User: The target is the Halobacterial output domain-containing protein.

Target sequence: MRHHQRRRTDADTCDPTDPYTGNSLGHEQLLEALVTGLLGGDTLEHLCTDADLPVLVDDTGEPVTVTARTYPDASVLTLDHGIWLELSDGSVFGLTVTVSRRPTVEVQLRG

Starting binder sequence: QNEYERIATLRFPARFGVEQTTVDLTVSAYRRRDEPNELLDRRRIRLASIIGRIAAAAIERAQ

All structures and outcomes here come from computation, not from experiment.

The first trial is Y4H, in the binder's first strand, where Tyr4 rests against the target's Val92. Do we lose predicted affinity?

Advisor: Yes, predicted affinity falls. His4 finds no lasting contact, probably because its smaller, more polar ring is a poorer partner for valine. The starting design remains the current lead.

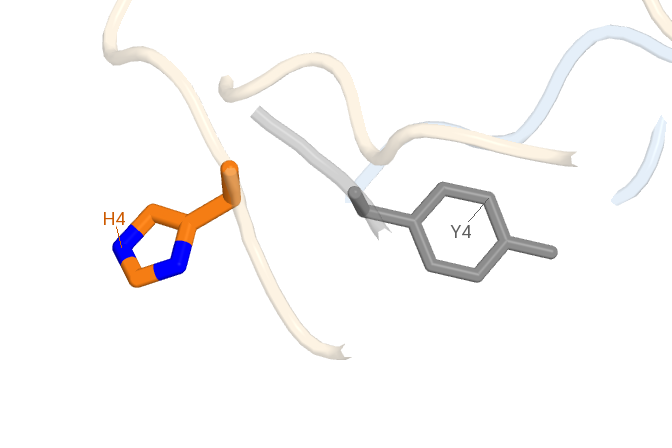
Y4H, with no target residue near enough to draw; close-ups show old side chains in gray, new ones in orange and target residues in blue. Each close-up shows one of several predicted models, with close polar atoms joined by dashes; some don't hold up in repeat predictions, and the text doesn't count them.

User: Would E19Q/Q20L, at two binder loop residues with no stable hold on the target, change predicted binding?

Advisor: No, essentially not. Gln19 only grazes the target's Arg102 and Leu20 stays free, so the added hydrophobic side chain seems to have nothing to bury against.

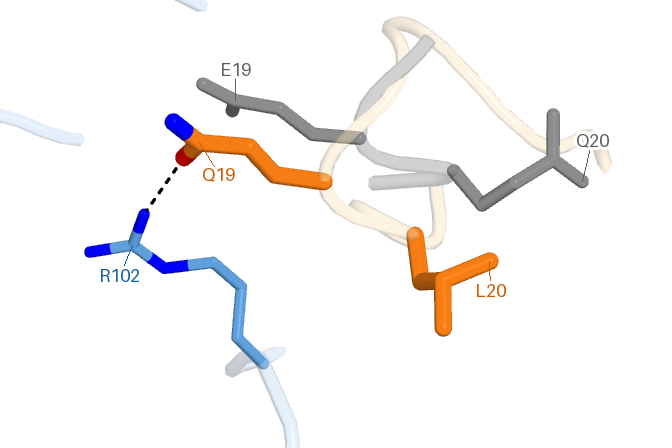
E19Q/Q20L beside the target's Arg102.

User: Ile54, in the binder's helix, meets the target's Leu38 and Leu47. Should I54V be considered a predicted downgrade?

Advisor: No, essentially a lateral move. Val54 keeps the target's Leu47 and trades Leu38 for Cys48, apparently exchanging one nonpolar contact for a comparable one.

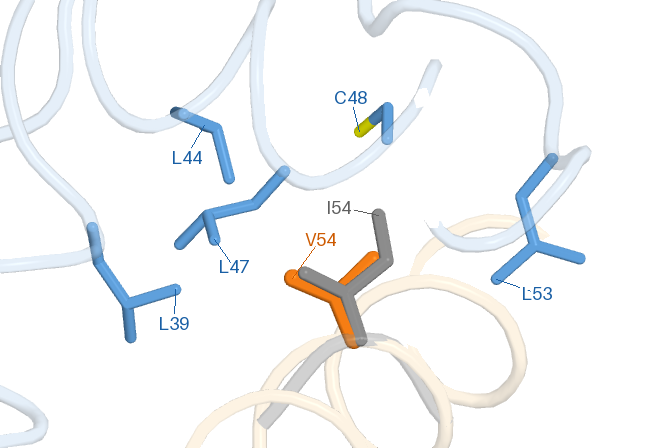
I54V among the target's Leu39, Leu44, Leu47, Cys48 and Leu53.

User: Back in the loop, neither Glu19 nor Gln20 engages the target steadily. Predicted verdict on E19D/Q20Y?

Advisor: Neutral. Asp19 and Tyr20 both merely brush the target's Arg102. An acid or an aromatic ring can pair well with arginine, but these contacts look too fleeting to matter.

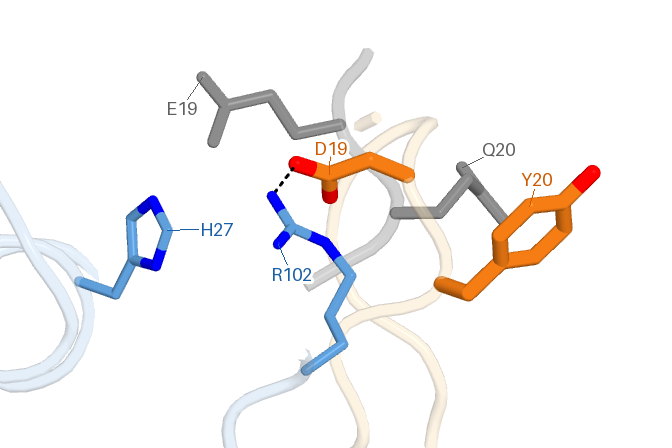
E19D/Q20Y with the target's His27 and Arg102.

User: E19D/T22N changes the unengaged Glu19 and also Thr22, in the binder's second strand, which touches the target's Ser100 and hydrogen-bonds to it backbone to backbone. Does it compromise predicted binding?

Advisor: No, it matches the current lead. Asp19 stays free, and Asn22 gives up the packing but keeps the backbone bond, which is probably the more important interaction.

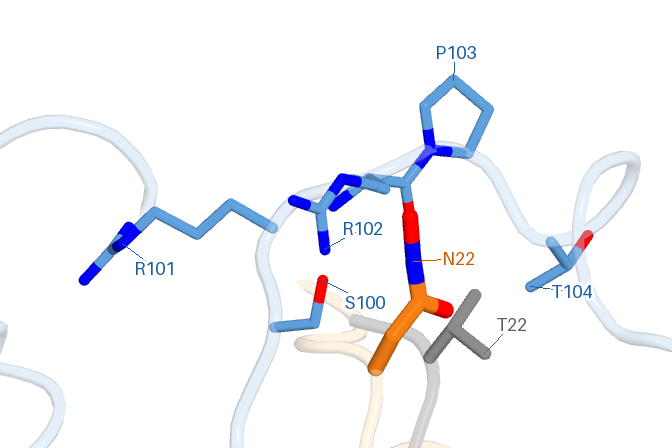
T22N near the target's Ser100, Arg101 and Arg102.

User: The binder's Ser28 pairs its backbone with the target's Gly94, and Ile54 lies against the target's Leu38 and Leu47. Should I expect S28T/I54A to leave binding intact, or change it?

Advisor: The prediction is a change for the better, making this the current lead. Thr28 keeps the backbone bond, while Ala54 only skims the target's Leu44, Leu47, Cys48 and Leu53. Farther along the helix, the binder's Ala58 and Ile59 gain the target's Leu47 and Val35, respectively. Alanine may let the helix settle, and threonine suits a strand, but neither can be credited alone.

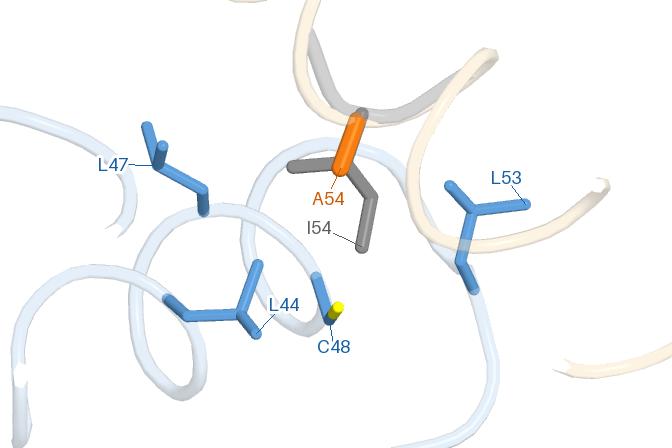
I54A facing the target's Leu44, Leu47, Cys48 and Leu53.

User: In the binder's helix, Arg44 lightly touches the target's Ser91 and Phe93, and Ala48 sits against Phe93. If we make R44E/A48M, do we lose predicted affinity?

Advisor: No, it is kept. Glu44 has the same faint contacts, and Met48 still meets the target's Phe93. A longer, flexible nonpolar side chain appears to fit there, at least in this pair.

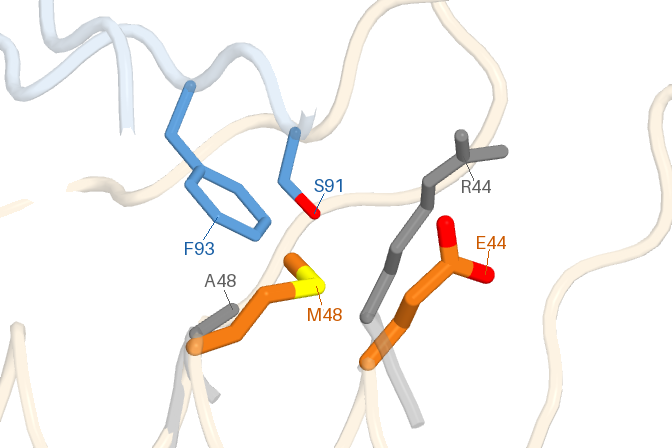
R44E/A48M beside the target's Ser91 and Phe93.

User: The binder's Leu47 contacts the target's Leu56 and Phe93. Would L47Y bind any differently in the predictions?

Advisor: Yes, more strongly, and it becomes the current lead. Tyr47 keeps both contacts, reaches the target's Leu87 and hydrogen-bonds to the backbone of its Val57. The binder's Arg43 also gains a salt bridge to the target's Asp59, and Arg44 a hydrogen bond to the target's Ser91. A site with both nonpolar and polar partners plausibly suits tyrosine, though which contact matters is unclear.

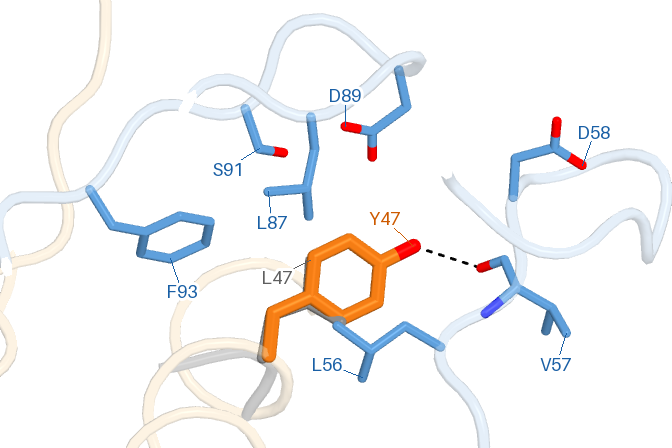
L47Y with the target's Leu56, Val57, Leu87 and Phe93.

User: Q1P/Y47D replaces the binder's Gln1, which grazes the target's Val76, and Tyr47, with its hold on the target's Leu56, Val57, Leu87 and Phe93. Is that a predicted downgrade?

Advisor: No, a lateral move, so Tyr47 stays. Pro1 makes no lasting contact. Asp47 keeps the target's Leu56 and Phe93, loses Leu87 and the hydrogen bond, and sits near the like-charged Asp89. A new salt bridge from the binder's Arg61 to the target's Asp50 may compensate, but the contacts do not really explain this tolerance.

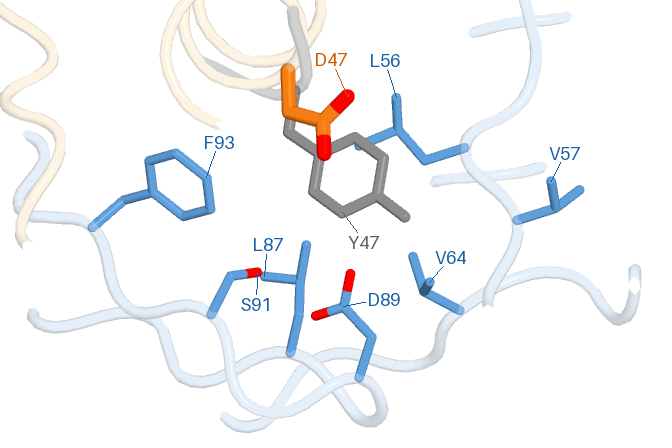
Y47D near the target's Leu56, Leu87, Asp89 and Phe93.

User: The binder's Leu25 leans on the target's Val97, and Ala48 on the target's Phe93. Predicted verdict on L25D/A48R?

Advisor: Severely detrimental. No reliable bound arrangement emerges, so there are no new contacts to describe. Both replacements put a charge against a nonpolar surface, where losing its water would be costly. Either or both could be responsible.

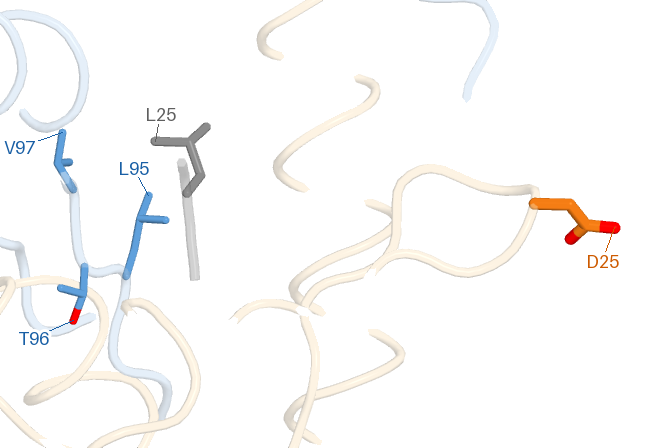
L25D laid onto the earlier design's pose, by the target's Leu95, Thr96 and Val97.

User: E19K/Y47H changes the binder's Glu19, now brushing the target's Arg102, and Tyr47, which contacts the target's Leu56, Val57, Leu87 and Phe93. Does it compromise predicted binding?

Advisor: No, it matches the current lead. Lys19 is unengaged, and His47 retains only the target's Leu56 and Phe93. As with aspartate, losing Leu87 and the hydrogen bond has no evident cost, so those contacts alone may not explain tyrosine's advantage over leucine.

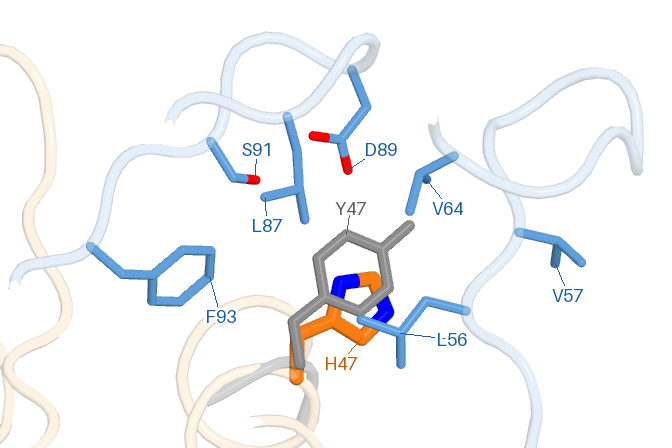
Y47H with the target's Leu56, Val57, Leu87 and Phe93.

User: The binder's Thr28 bonds through its backbone to the target's Gly94, and Ile50 covers the target's Pro54 and Leu56. Should I expect T28E/I50V to change binding?

Advisor: It is predicted to leave binding intact. Glu28 and Val50 keep those same contacts. The strand pairing at position 28 seems fairly indifferent to the side chain, and valine is apparently large enough at 50.

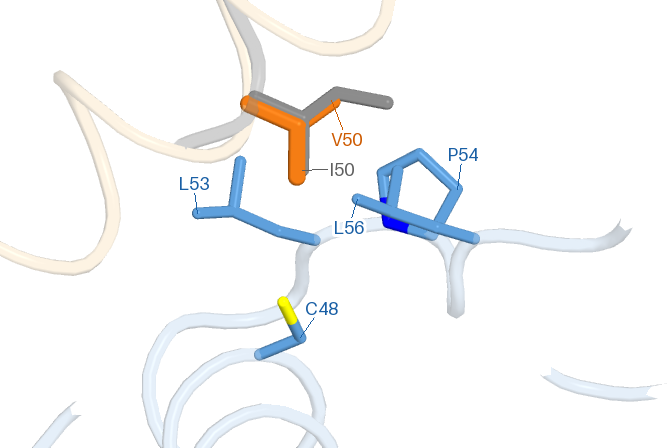
I50V by the target's Cys48, Leu53, Pro54 and Leu56.

User: The binder's Gln1 only just reaches the target's Val76. If we make Q1V, do we lose predicted affinity?

Advisor: No, it holds. Val1 forms no persistent contact, suggesting that this end of the chain contributes little.

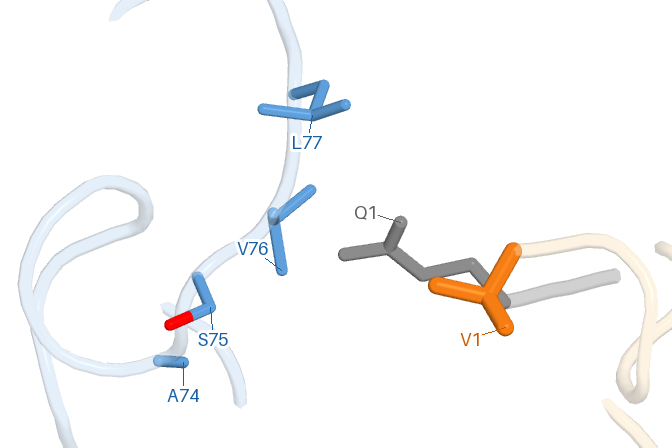
Q1V near the target's Ala74, Ser75, Val76 and Leu77.

User: The binder's Thr21 skims the target's His27, Val99 and Ser100, while Ala55 skims the target's Leu39 and Leu95. Would T21I/A55V bind any differently in the predictions?

Advisor: Yes, more strongly, giving a new current lead. Ile21 settles against the target's His27, and Val55 against its Val35 and Leu95. The binder's Ala54 now sits firmly on the target's Leu47 and Cys48, and Thr22 adds a hydrogen bond to the target's Ser100. Larger nonpolar side chains probably fill loosely packed spots, though their separate shares are unknown.

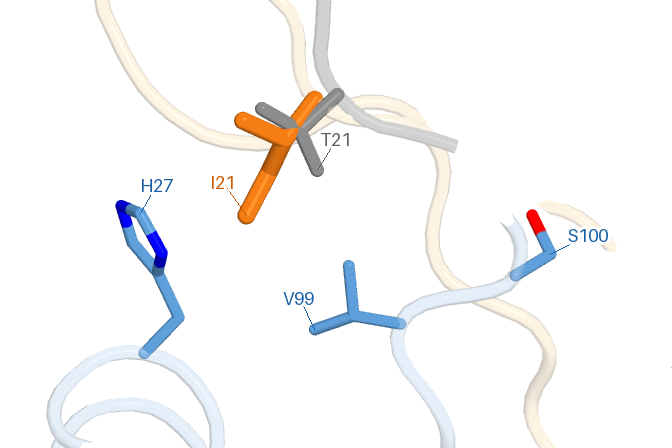
T21I with the target's His27, Val99 and Ser100.

User: The binder's Tyr30 lies on the target's Trp84 and Phe93 and pairs its backbone with Val92. In the helix, Ile59 contacts the target's Leu31 and Val35. Is Y30E/I59V a predicted downgrade?

Advisor: Yes, a downgrade. Glu30 keeps only the target's Trp84, losing even the backbone bond, and Val59 touches the target's Leu34 in place of its former partners. Fraying of the strand pairing, thinner hydrophobic packing or both could account for it.

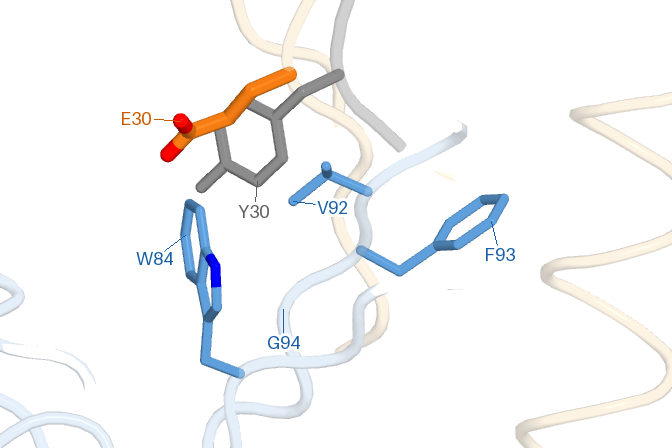
Y30E beside the target's Trp84, Val92, Phe93 and Gly94.

User: The binder's Arg43 forms salt bridges with the target's Asp59 and Asp89, and Ala58 fits against the target's Leu38 and Leu47. Predicted verdict on R43Q/A58V?

Advisor: Detrimental. Uncharged Gln43 loses the salt bridges and only grazes the target's Val57 and Asp59. Val58 keeps alanine's partners, but the binder's Phe16 loses the target's Leu34, and Ala54 loses the target's Cys48. The missing charge may be the cause, or valine may nudge the helix outward.

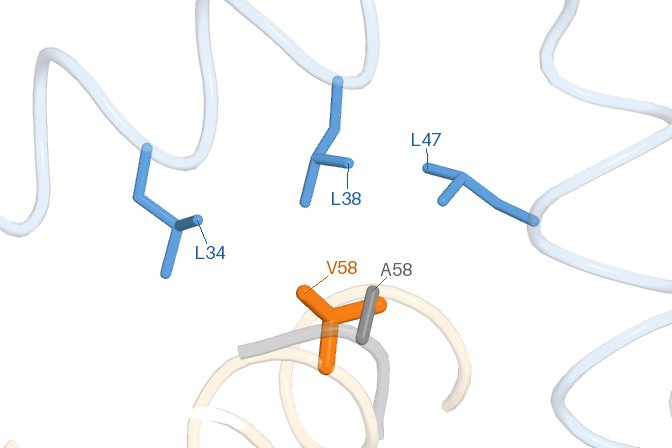
A58V against the target's Leu34, Leu38 and Leu47.

User: The binder's Ile50 rests on the target's Pro54 and Leu56, and Ala54 on the target's Leu47 and Cys48. Does I50W/A54W compromise predicted binding?

Advisor: Yes, it does. Trp50 keeps isoleucine's partners, and Trp54 spreads over the target's Leu38, Leu39, Leu47 and Ala51. Elsewhere some contacts form and others break, including that of the binder's Arg53 with the target's Leu53. The bulky rings may displace the helix, so touching more residues need not mean fitting better.

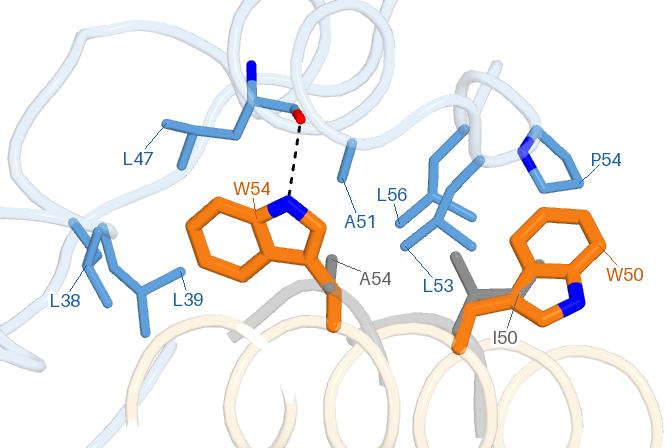
I50W/A54W with the target's Leu38, Leu39, Leu47, Ala51, Pro54 and Leu56.

User: The binder's Tyr47 meets the target's Leu56, Leu87 and Phe93 and hydrogen-bonds to the backbone of Val57. Should I expect Y47F to change binding?

Advisor: It should leave binding intact, by prediction. Phe47 keeps the nonpolar contacts without the hydrogen bond, suggesting that the hydroxyl is dispensable. Tyr47 stays in the current lead.

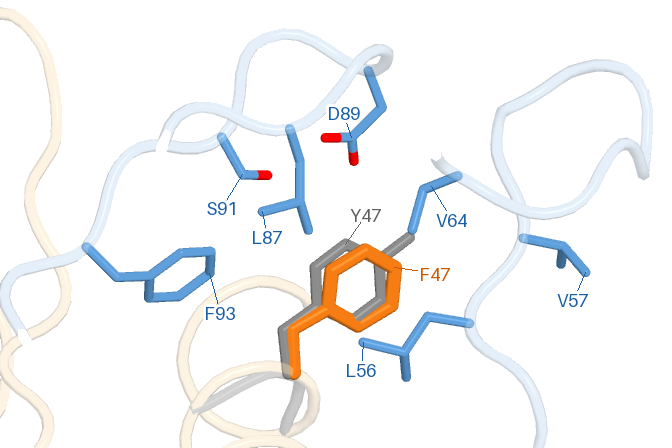
Y47F among the target's Leu56, Val57, Leu87 and Phe93.

User: The binder's Ala48 sits against the target's Phe93. If we make A48S, do we lose predicted affinity?

Advisor: Yes, it falls sharply. Ser48 still touches the target's Phe93, and the binder's Tyr4 loses the target's Val92, but these contacts hardly explain so large a drop. Serine may bury an unpaired hydroxyl or weaken the helix. That would fit the tolerance of methionine and the loss with arginine, although both came with another replacement.

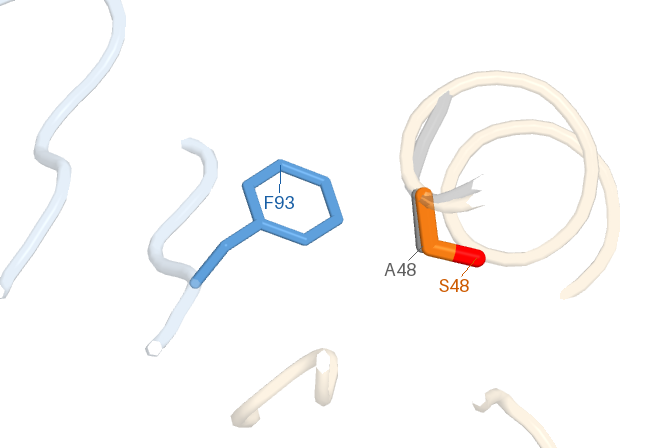
A48S facing the target's Phe93.

User: Which design is best overall?

Advisor: The current lead, carrying T21I/S28T/L47Y/I54A/A55V, is predicted to bind far better than the start, and its interface is modelled with confidence.

Final binder sequence: QNEYERIATLRFPARFGVEQITVDLTVTAYRRRDEPNELLDRRRIRYASIIGRAVAAAIERAQ

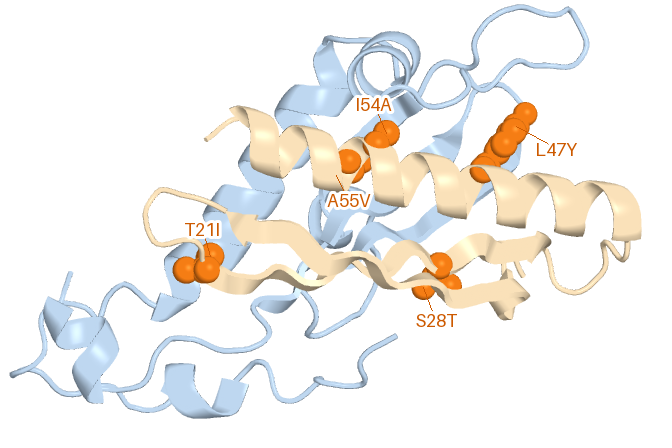
The whole final complex, with the target pale blue, the binder pale orange and side chains that differ from the start as orange spheres.

User: What does this target want from a binder?

Advisor: The predictions favor a strand that extends the target's sheet, beside a helix that covers its hydrophobic surface. Binder positions 22, 24, 26, 28 and 30 pair through their backbones with the target's Ser100, Thr98, Thr96, Gly94 and Val92. Side chains can vary at 22 and 28, while tyrosine is the safer choice at 30 and at 4. Phe16, Ile21, Val23, Leu25, Val27 and Ala29 supply the binder's nonpolar contacts alongside this pairing.

In the binder's helix, they favor a nonpolar residue at 48 against the target's Phe93, medium branched side chains at 50, 51, 55 and 59, alanine at 54 and 58, and Arg43 near the target's Asp59 and Asp89. Several of these preferences rest on paired replacements, and Ile51 is untested. At 47, tyrosine beats leucine and phenylalanine does as well as tyrosine, though polar residues are also tolerated in pairs. Binder positions 1, 19 and 20 appear to offer little.

The predictions argue against serine at 48, charges at 25 and 48 together, and tryptophans at 50 and 54 together, and they discourage giving up Tyr4, Tyr30 or Arg43.